The target is a Roadblock/LAMTOR2 domain-containing protein from the Asgard group, possibly a single domain of it, with the sequence: MSSHLDPAKEKELVELLMGLTNYADLDAIAVVSKQGVKLAYFATEDSEADPDLMAAVSAALLMTGDMAASKLELSDLYEVVVRGKDGFVVLSHAGEFLLMGSAKDLTSMGLAVTQMRKYAKEVGELLGQ

The starting design is a minibinder of 63 residues: RKFIIQIDQPDPDRPGAIRTSIYDIDRTDDPEVDYYHYKLYRFVYDSNGNLLEEDYEEAYMPK

In silico complex, binder last:
Amino acid sequence: MSSHLDPAKEKELVELLMGLTNYADLDAIAVVSKQGVKLAYFATEDSEADPDLMAAVSAALLMTGDMAASKLELSDLYEVVVRGKDGFVVLSHAGEFLLMGSAKDLTSMGLAVTQMRKYAKEVGELLGQ
Amino acid sequence: RKFIIQIDQPDPDRPGAIRTSIYDIDRTDDPEVDYYHYKLYRFVYDSNGNLLEEDYEEAYMPK
């Protein structure tokens, strides 16, 4: 029941995602349920990201990260970072949802991790209202 | 620069229906402008993919 977004909350979510794009040079951003269902998706015009694939993989990766953090006694998981040769993906909890950001350029990865942590908290608080 | 954000969520009034909102945002670089202009397209589809509603508006959001 509480996961429904009225128009004002919907716009506020969009404003948060736009804010994230101001600080990090991301090619795609998604807000996804922990079951892998998309709520919100942004991609740049040049992005070849597959949003359905990204949603499904993101939920699985974050769950695995939670388990790893627990088993290795790292306390609460902040984020999972997948760094490839030609890009990266950052995944973070956003309350009952998760926030995903990706880019095909490693230059801003450190900034993206920092900003994603901040915005994931804000997204989680918004969607938990 | 154009930014497209899509939001999909269950329609609260119609079981199985999906409400899609598409924000087509004109992200201006002009430092004297403190807003983004956007076009908002809304669609409601039933579980078979049939279009049930369609809506459009233009508005502004703060930078």

The site combines a strand edge with the face of a helix. The binder's first strand pairs, backbone to backbone, with the target strand bearing L39 and Y41. Its side chains F3 and I5 lie on a hydrophobic patch that includes the target's V14, M18 and F42. At one end of the target helix, E10 draws polar contacts from the binder's Q9, S21, Y23 and R42; at the other, T21 and N22 hydrogen-bond to the binder's R27.

All structures and outcomes here are computed, and none is measured. Each mutant is made from the best design so far, the incumbent, and compared with it.

Against the starting design, I25->Y is predicted to leave binding about unchanged. Both side chains rest on the target's M18 from the binder's second strand, and the ring finds no further partner. Nearby, the binder's K2 pairs with the target's E45 while its F3 slips off the target's M18 and T21, so gains and losses may cancel. I25 stays.

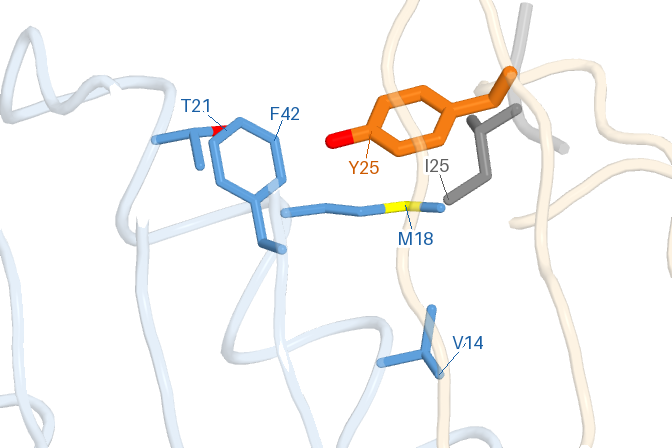
I25->Y beside the target's V14, M18, T21 and F42, with the old side chain in gray, the new one in orange and target residues in blue. These views use one predicted model apiece and draw its polar contacts as dashes; the text goes by what most predictions agree on, which may be fewer bonds.

Carrying Q9->Y, the binder forms a stronger predicted interaction than the incumbent does. The glutamine, late in the first strand, lies against the target's L5 and hydrogen-bonds to its backbone and to E10. Tyrosine gives up the backbone bond but keeps one to E10, and spreads across the target's L5, D6 and E10. A broad ring with a polar tip plausibly suits this mix of nonpolar and acidic surface. The binder's E57 also gains a salt bridge to the target's K11. This mutant becomes the incumbent.

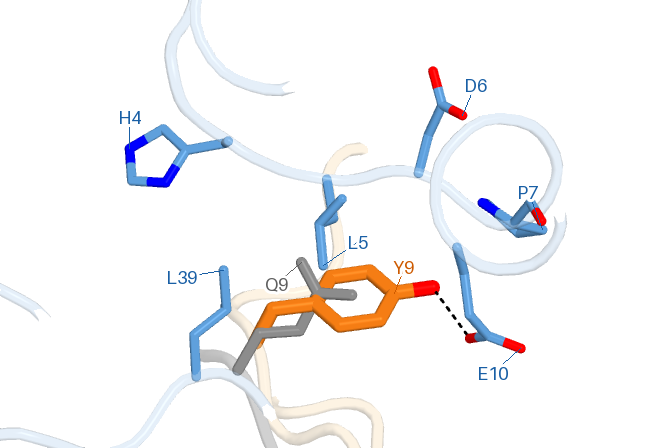
Q9->Y among the target's H4, L5, D6, P7, E10 and L39.

The paired swaps F3->W and I5->V are estimated to boost binding. In the first strand, tryptophan keeps the phenylalanine's contacts with the target's M18, T21, F42 and T44 and extends to L26, D27 and A43. The shorter valine withdraws from the target's V14 and M18, touching only F42. The indole may fill the space between helix and strand more completely while valine makes room, but the two contributions cannot be separated. Both swaps are carried forward.

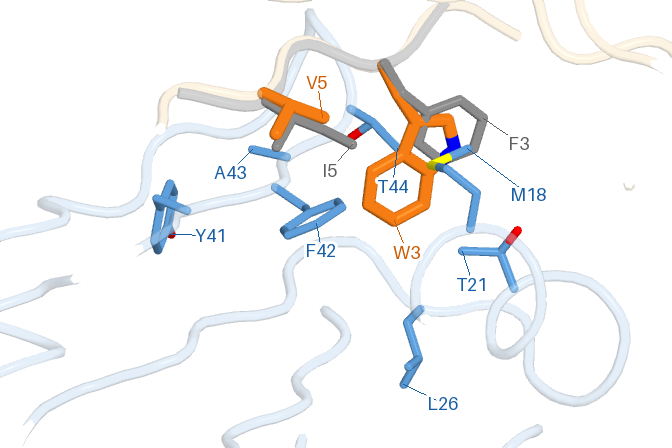
F3->W and I5->V with the target's M18, T21, L26, Y41, F42, A43 and T44.

The mutant R19->I is classed as neutral for predicted affinity. On the second strand, arginine only grazes the target's P7, and isoleucine only grazes its E10. A salt bridge from the binder's D8 to the target's K38 disappears at no evident cost. Position 19 seems too peripheral for this change of chemistry to matter, and the incumbent stands.

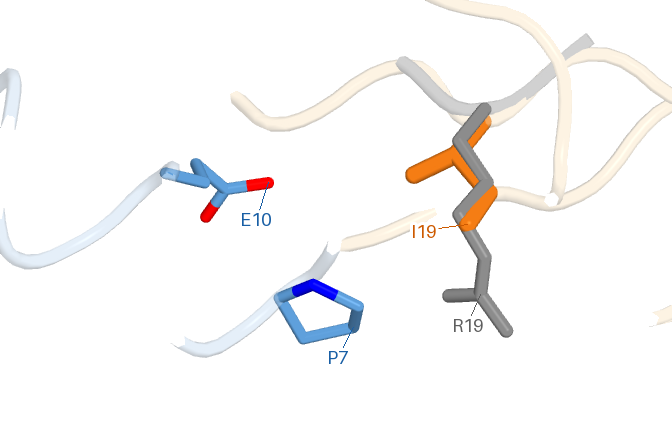
R19->I near the target's P7 and E10.

With R27->H, modelled affinity is lower than the incumbent's. The long arginine reaches from the second strand across the target's M18 and T21, hydrogen-bonding to T21 and N22. Histidine makes only a glancing contact with N22. The binder's R1 also loses its salt bridges to the target's D25 and D27, so the cost may reflect a general loosening at this end of the site. R27 is kept.

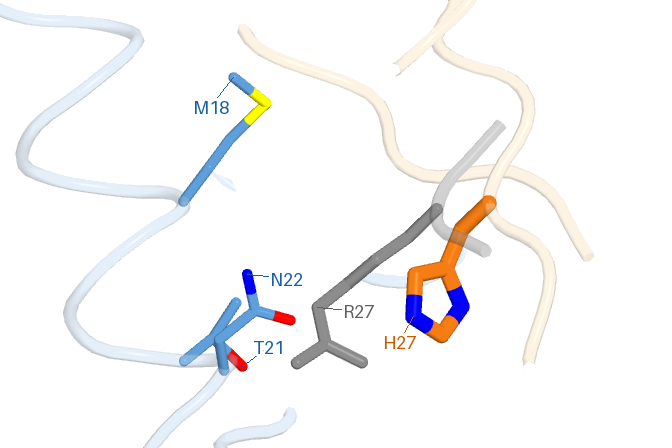
R27->H facing the target's M18, T21 and N22.

Making V5->I and S21->L together sharply lowers predicted affinity. Isoleucine regains the target's V14 and M18, but the binder's W3 loses touch with the target's L26 and D27. On the second strand, leucine replaces the serine's hydrogen bond to the target's E10 with nonpolar packing. Crowding near the tryptophan could be responsible, as could covering a carboxylate with a group that cannot bond to it. Neither swap is kept.

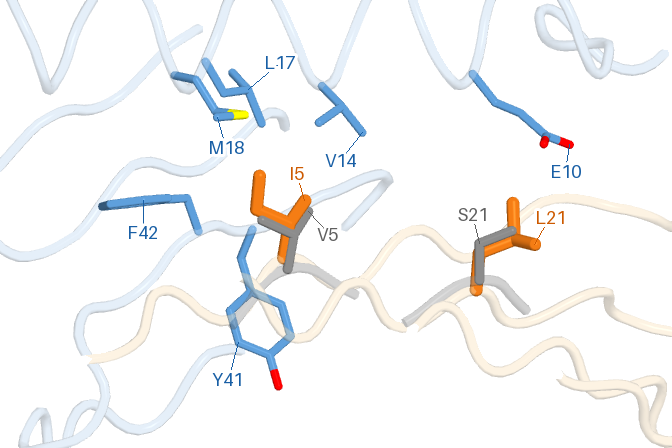
V5->I and S21->L with the target's E10, V14, L17, M18, Y41 and F42.

M61->N is predicted to make a better binder than the incumbent. Methionine, on the fourth strand, lies against the target's V14 and E15, whereas asparagine touches only E15. A small polar group may sit more comfortably beside that glutamate. The contacts do not explain the gain, however, since several others vanish, including a hydrogen bond from the binder's Y36 to the target's N22. The mutant takes over as incumbent.

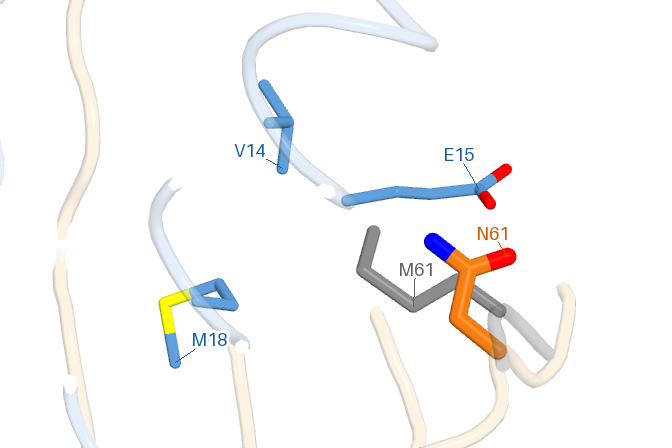
M61->N beside the target's V14, E15 and M18.

With both R1->Y and I4->E, the computed interaction is far weaker than the incumbent's. The terminal arginine forms a salt bridge with the target's D25 and rests on T44, while tyrosine finds no lasting partner. Position 4 keeps its backbone bond to the target's A43, but now carries a negative charge in the vicinity of the target's E45. Both swaps make the binder more negative near an acidic region, a plausible penalty that cannot be assigned to either alone. Both are discarded.

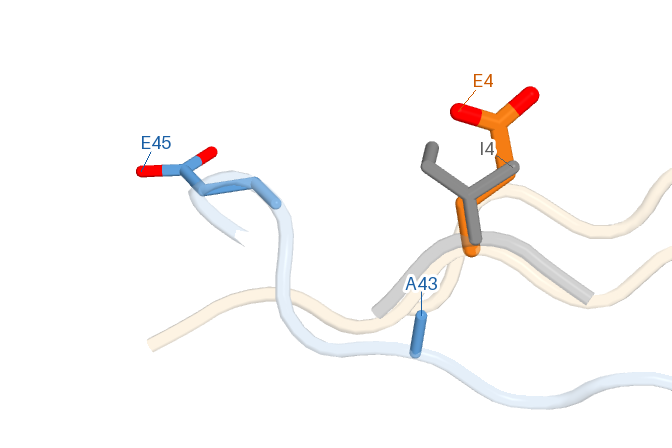
I4->E with the target's A43 and E45.

Y9->F is estimated to diminish binding greatly. The swap removes only a hydroxyl, yet the ring loses both its hydrogen bond to the target's E10 and its packing on D6 and E10. It settles instead against the target's S3, H4, L5 and L39. The hydroxyl therefore appears to hold the ring in place, and aromatic bulk alone is no substitute. Y9 remains.

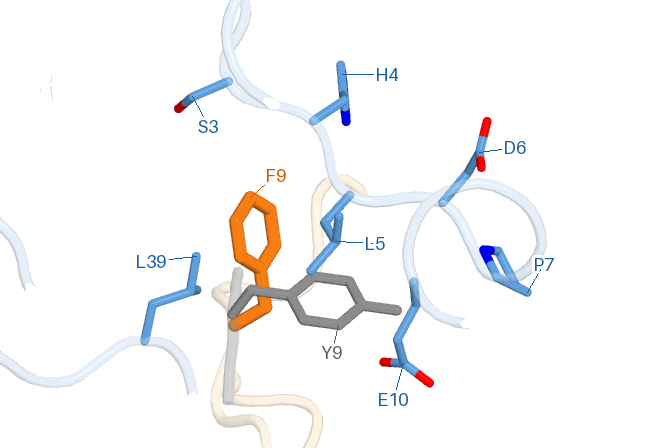
Y9->F among the target's S3, H4, L5, D6, P7, E10 and L39.

For R42->F, the prediction is little change in affinity. Arginine, on the third strand, forms a salt bridge with the target's E10 but also lies near the like-charged K11. Phenylalanine makes no persistent contact with the target. Attraction and repulsion may roughly offset each other here, leaving the salt bridge worth less than it looks. The incumbent is retained.

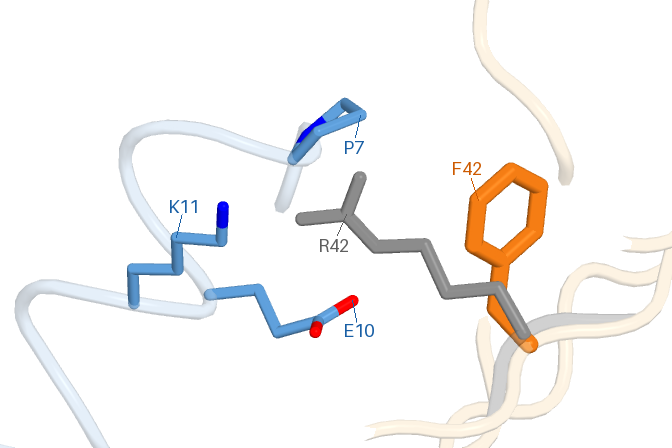
R42->F near the target's P7, E10 and K11.

The R27->N mutant has about the same modelled affinity as the incumbent. Asparagine loses the hydrogen bonds to the target's T21 and N22, so those bonds seem dispensable. Unlike histidine, it stays against the target's M18, and the binder's R1 gains a salt bridge to the target's D27. Either difference could explain why it fares better than histidine. With no clear gain, R27 stays.

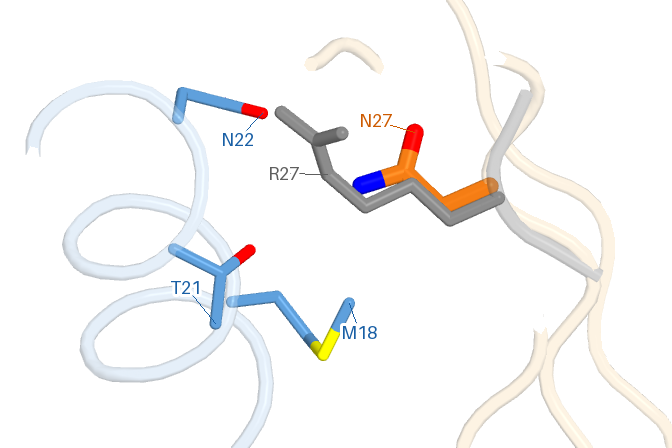
R27->N facing the target's M18, T21 and N22.

The combination of V5->L and R27->Y lowers predicted affinity steeply. Leucine adds the target's V14 to the existing F42 contact. Tyrosine keeps the packing on the target's M18 and a hydrogen bond to N22, but loses T21. Meanwhile the binder's W3 comes away from the target's M18 and L26. As with isoleucine, a larger residue at position 5 coincides with a less well seated tryptophan, which suggests crowding, though the second swap again prevents a firm attribution. The incumbent holds.

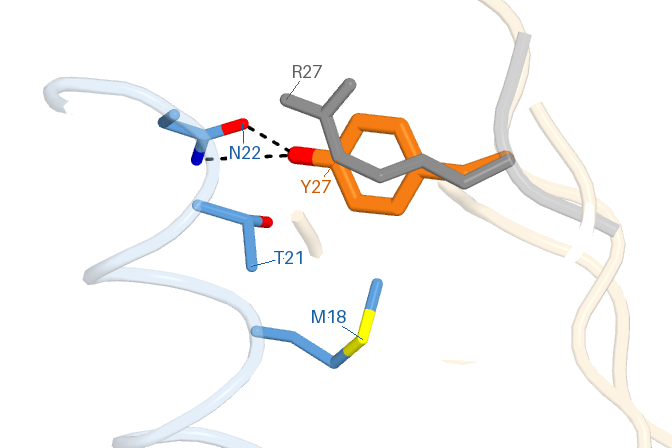
R27->Y facing the target's M18, T21 and N22.

L40->K is predicted to leave a much poorer binder. The third-strand leucine only brushes the target's E10 and K11, and lysine forms a new salt bridge with E10. However, the binder's R42 loses its own bridge to that glutamate, and the binder's E57 loses its bridge to the target's K11. Since R42 can be replaced at little cost, the likelier problem is a positive charge beside K11, or the loss of a leucine that supports the binder's sheet. L40 is kept.

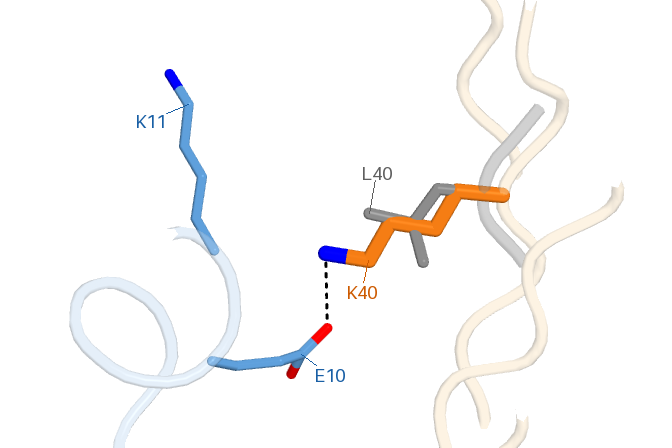
L40->K beside the target's E10 and K11.

Carrying Y36->S, the binder forms a weaker predicted interaction than the incumbent does. Tyrosine reaches from the third strand to cover the target's M18, and serine is too short to keep any stable contact. New hydrogen bonds from the binder's R27 and R42 to the target's backbone apparently do not make up for the lost packing. The tyrosine stays.

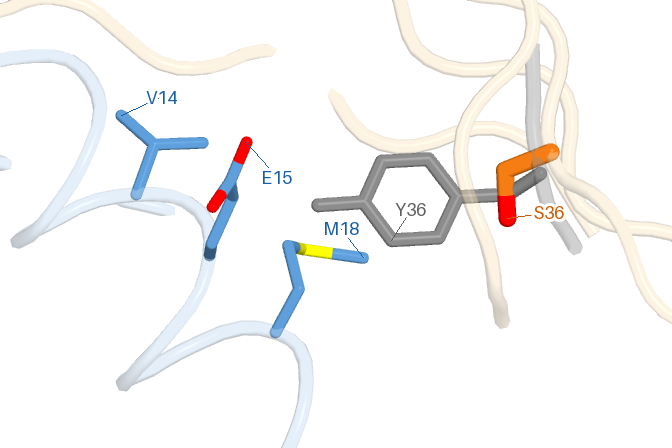
Y36->S near the target's V14, E15 and M18.

W3->H is estimated to weaken binding severely. The smaller, more polar ring still touches the target's M18 and F42 but no longer reaches T21, L26, D27, A43 or T44. This single swap supports the view that position 3 is an anchor, needing a large ring to span the gap between the target's helix and strand. W3 is retained.

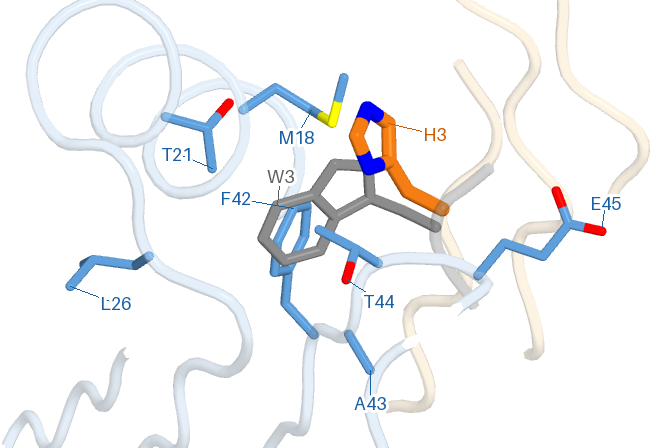
W3->H with the target's M18, T21, L26, F42, A43, T44 and E45.

The reversion Y9->Q is classed as strongly reducing predicted affinity. Glutamine recovers its hydrogen bond to the backbone of the target's L5 and still lies against that residue, but here it engages neither D6 nor E10. Taken with the phenylalanine result, this suggests that position 9 needs the ring and the hydroxyl together. The incumbent is unchanged.

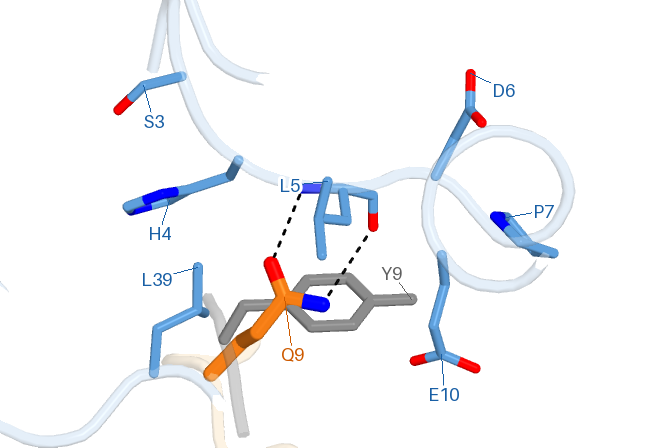
Y9->Q among the target's S3, H4, L5, D6, P7, E10 and L39.

With Y23->W, modelled affinity is about the same as the incumbent's. On the second strand, both rings lie over the target's E10 and V14 and hydrogen-bond to E10, the indole presumably using its NH in place of the hydroxyl. Tryptophan also touches the target's K11, while the binder's R42 loses its salt bridge to E10. Either ring seems adequate, and Y23 stays.

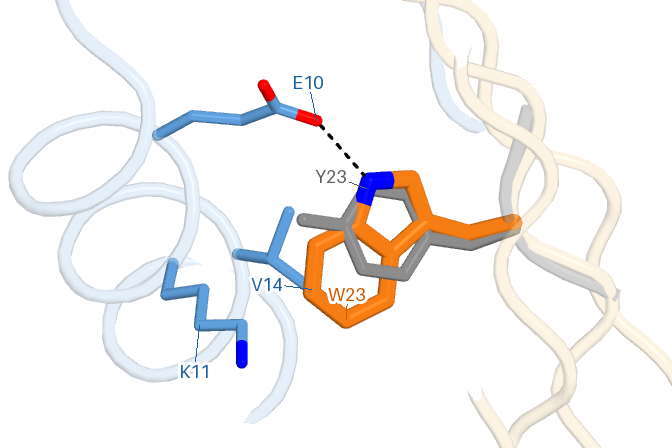
Y23->W over the target's E10, K11 and V14.

The best design overall carries F3->W, I5->V, Q9->Y and M61->N. It is predicted to bind far better than the starting design, and its interface is modelled with confidence. Its sequence is: RKWIVQIDYPDPDRPGAIRTSIYDIDRTDDPEVDYYHYKLYRFVYDSNGNLLEEDYEEAYNPK

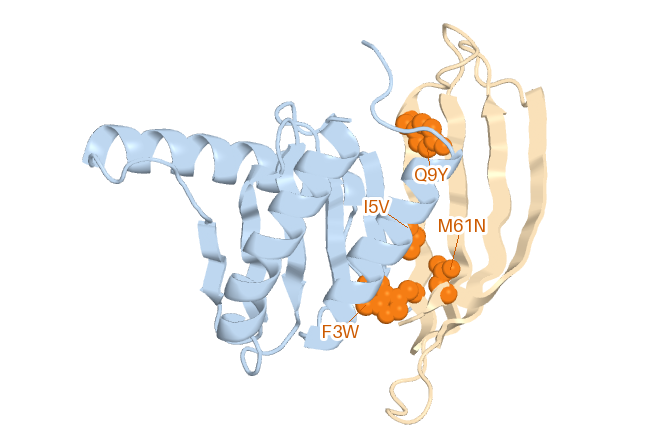
The whole final complex, with the target in pale blue, the binder in pale orange and the side chains that differ from the start as orange spheres.

Against this target, the predictions favor a binder strand paired along the target's L39 to E45, with an aromatic anchor near each end. Binder position 3 does best with tryptophan, spanning the target's M18, F42 and their neighbors, in company with a small valine at position 5. Position 9 does best with tyrosine, its ring on the target's L5 and D6 and its hydroxyl bonded to E10. In support, the predictions favor a large side chain at 36 to cover the target's M18, a hydrogen-bonding aromatic at 23, and asparagine over methionine at 61. Binder positions 19, 25 and 42 tolerate the swaps tried, and 27 accepts arginine or asparagine.

The predictions disfavor shrinking either anchor, removing the hydroxyl at 9, and placing histidine at 27 or lysine at 40. On the less certain evidence of paired swaps, they also discourage a larger residue at 5, leucine at 21, tyrosine at 27, and a more negative start to the first strand, where R1 meets the target's D25.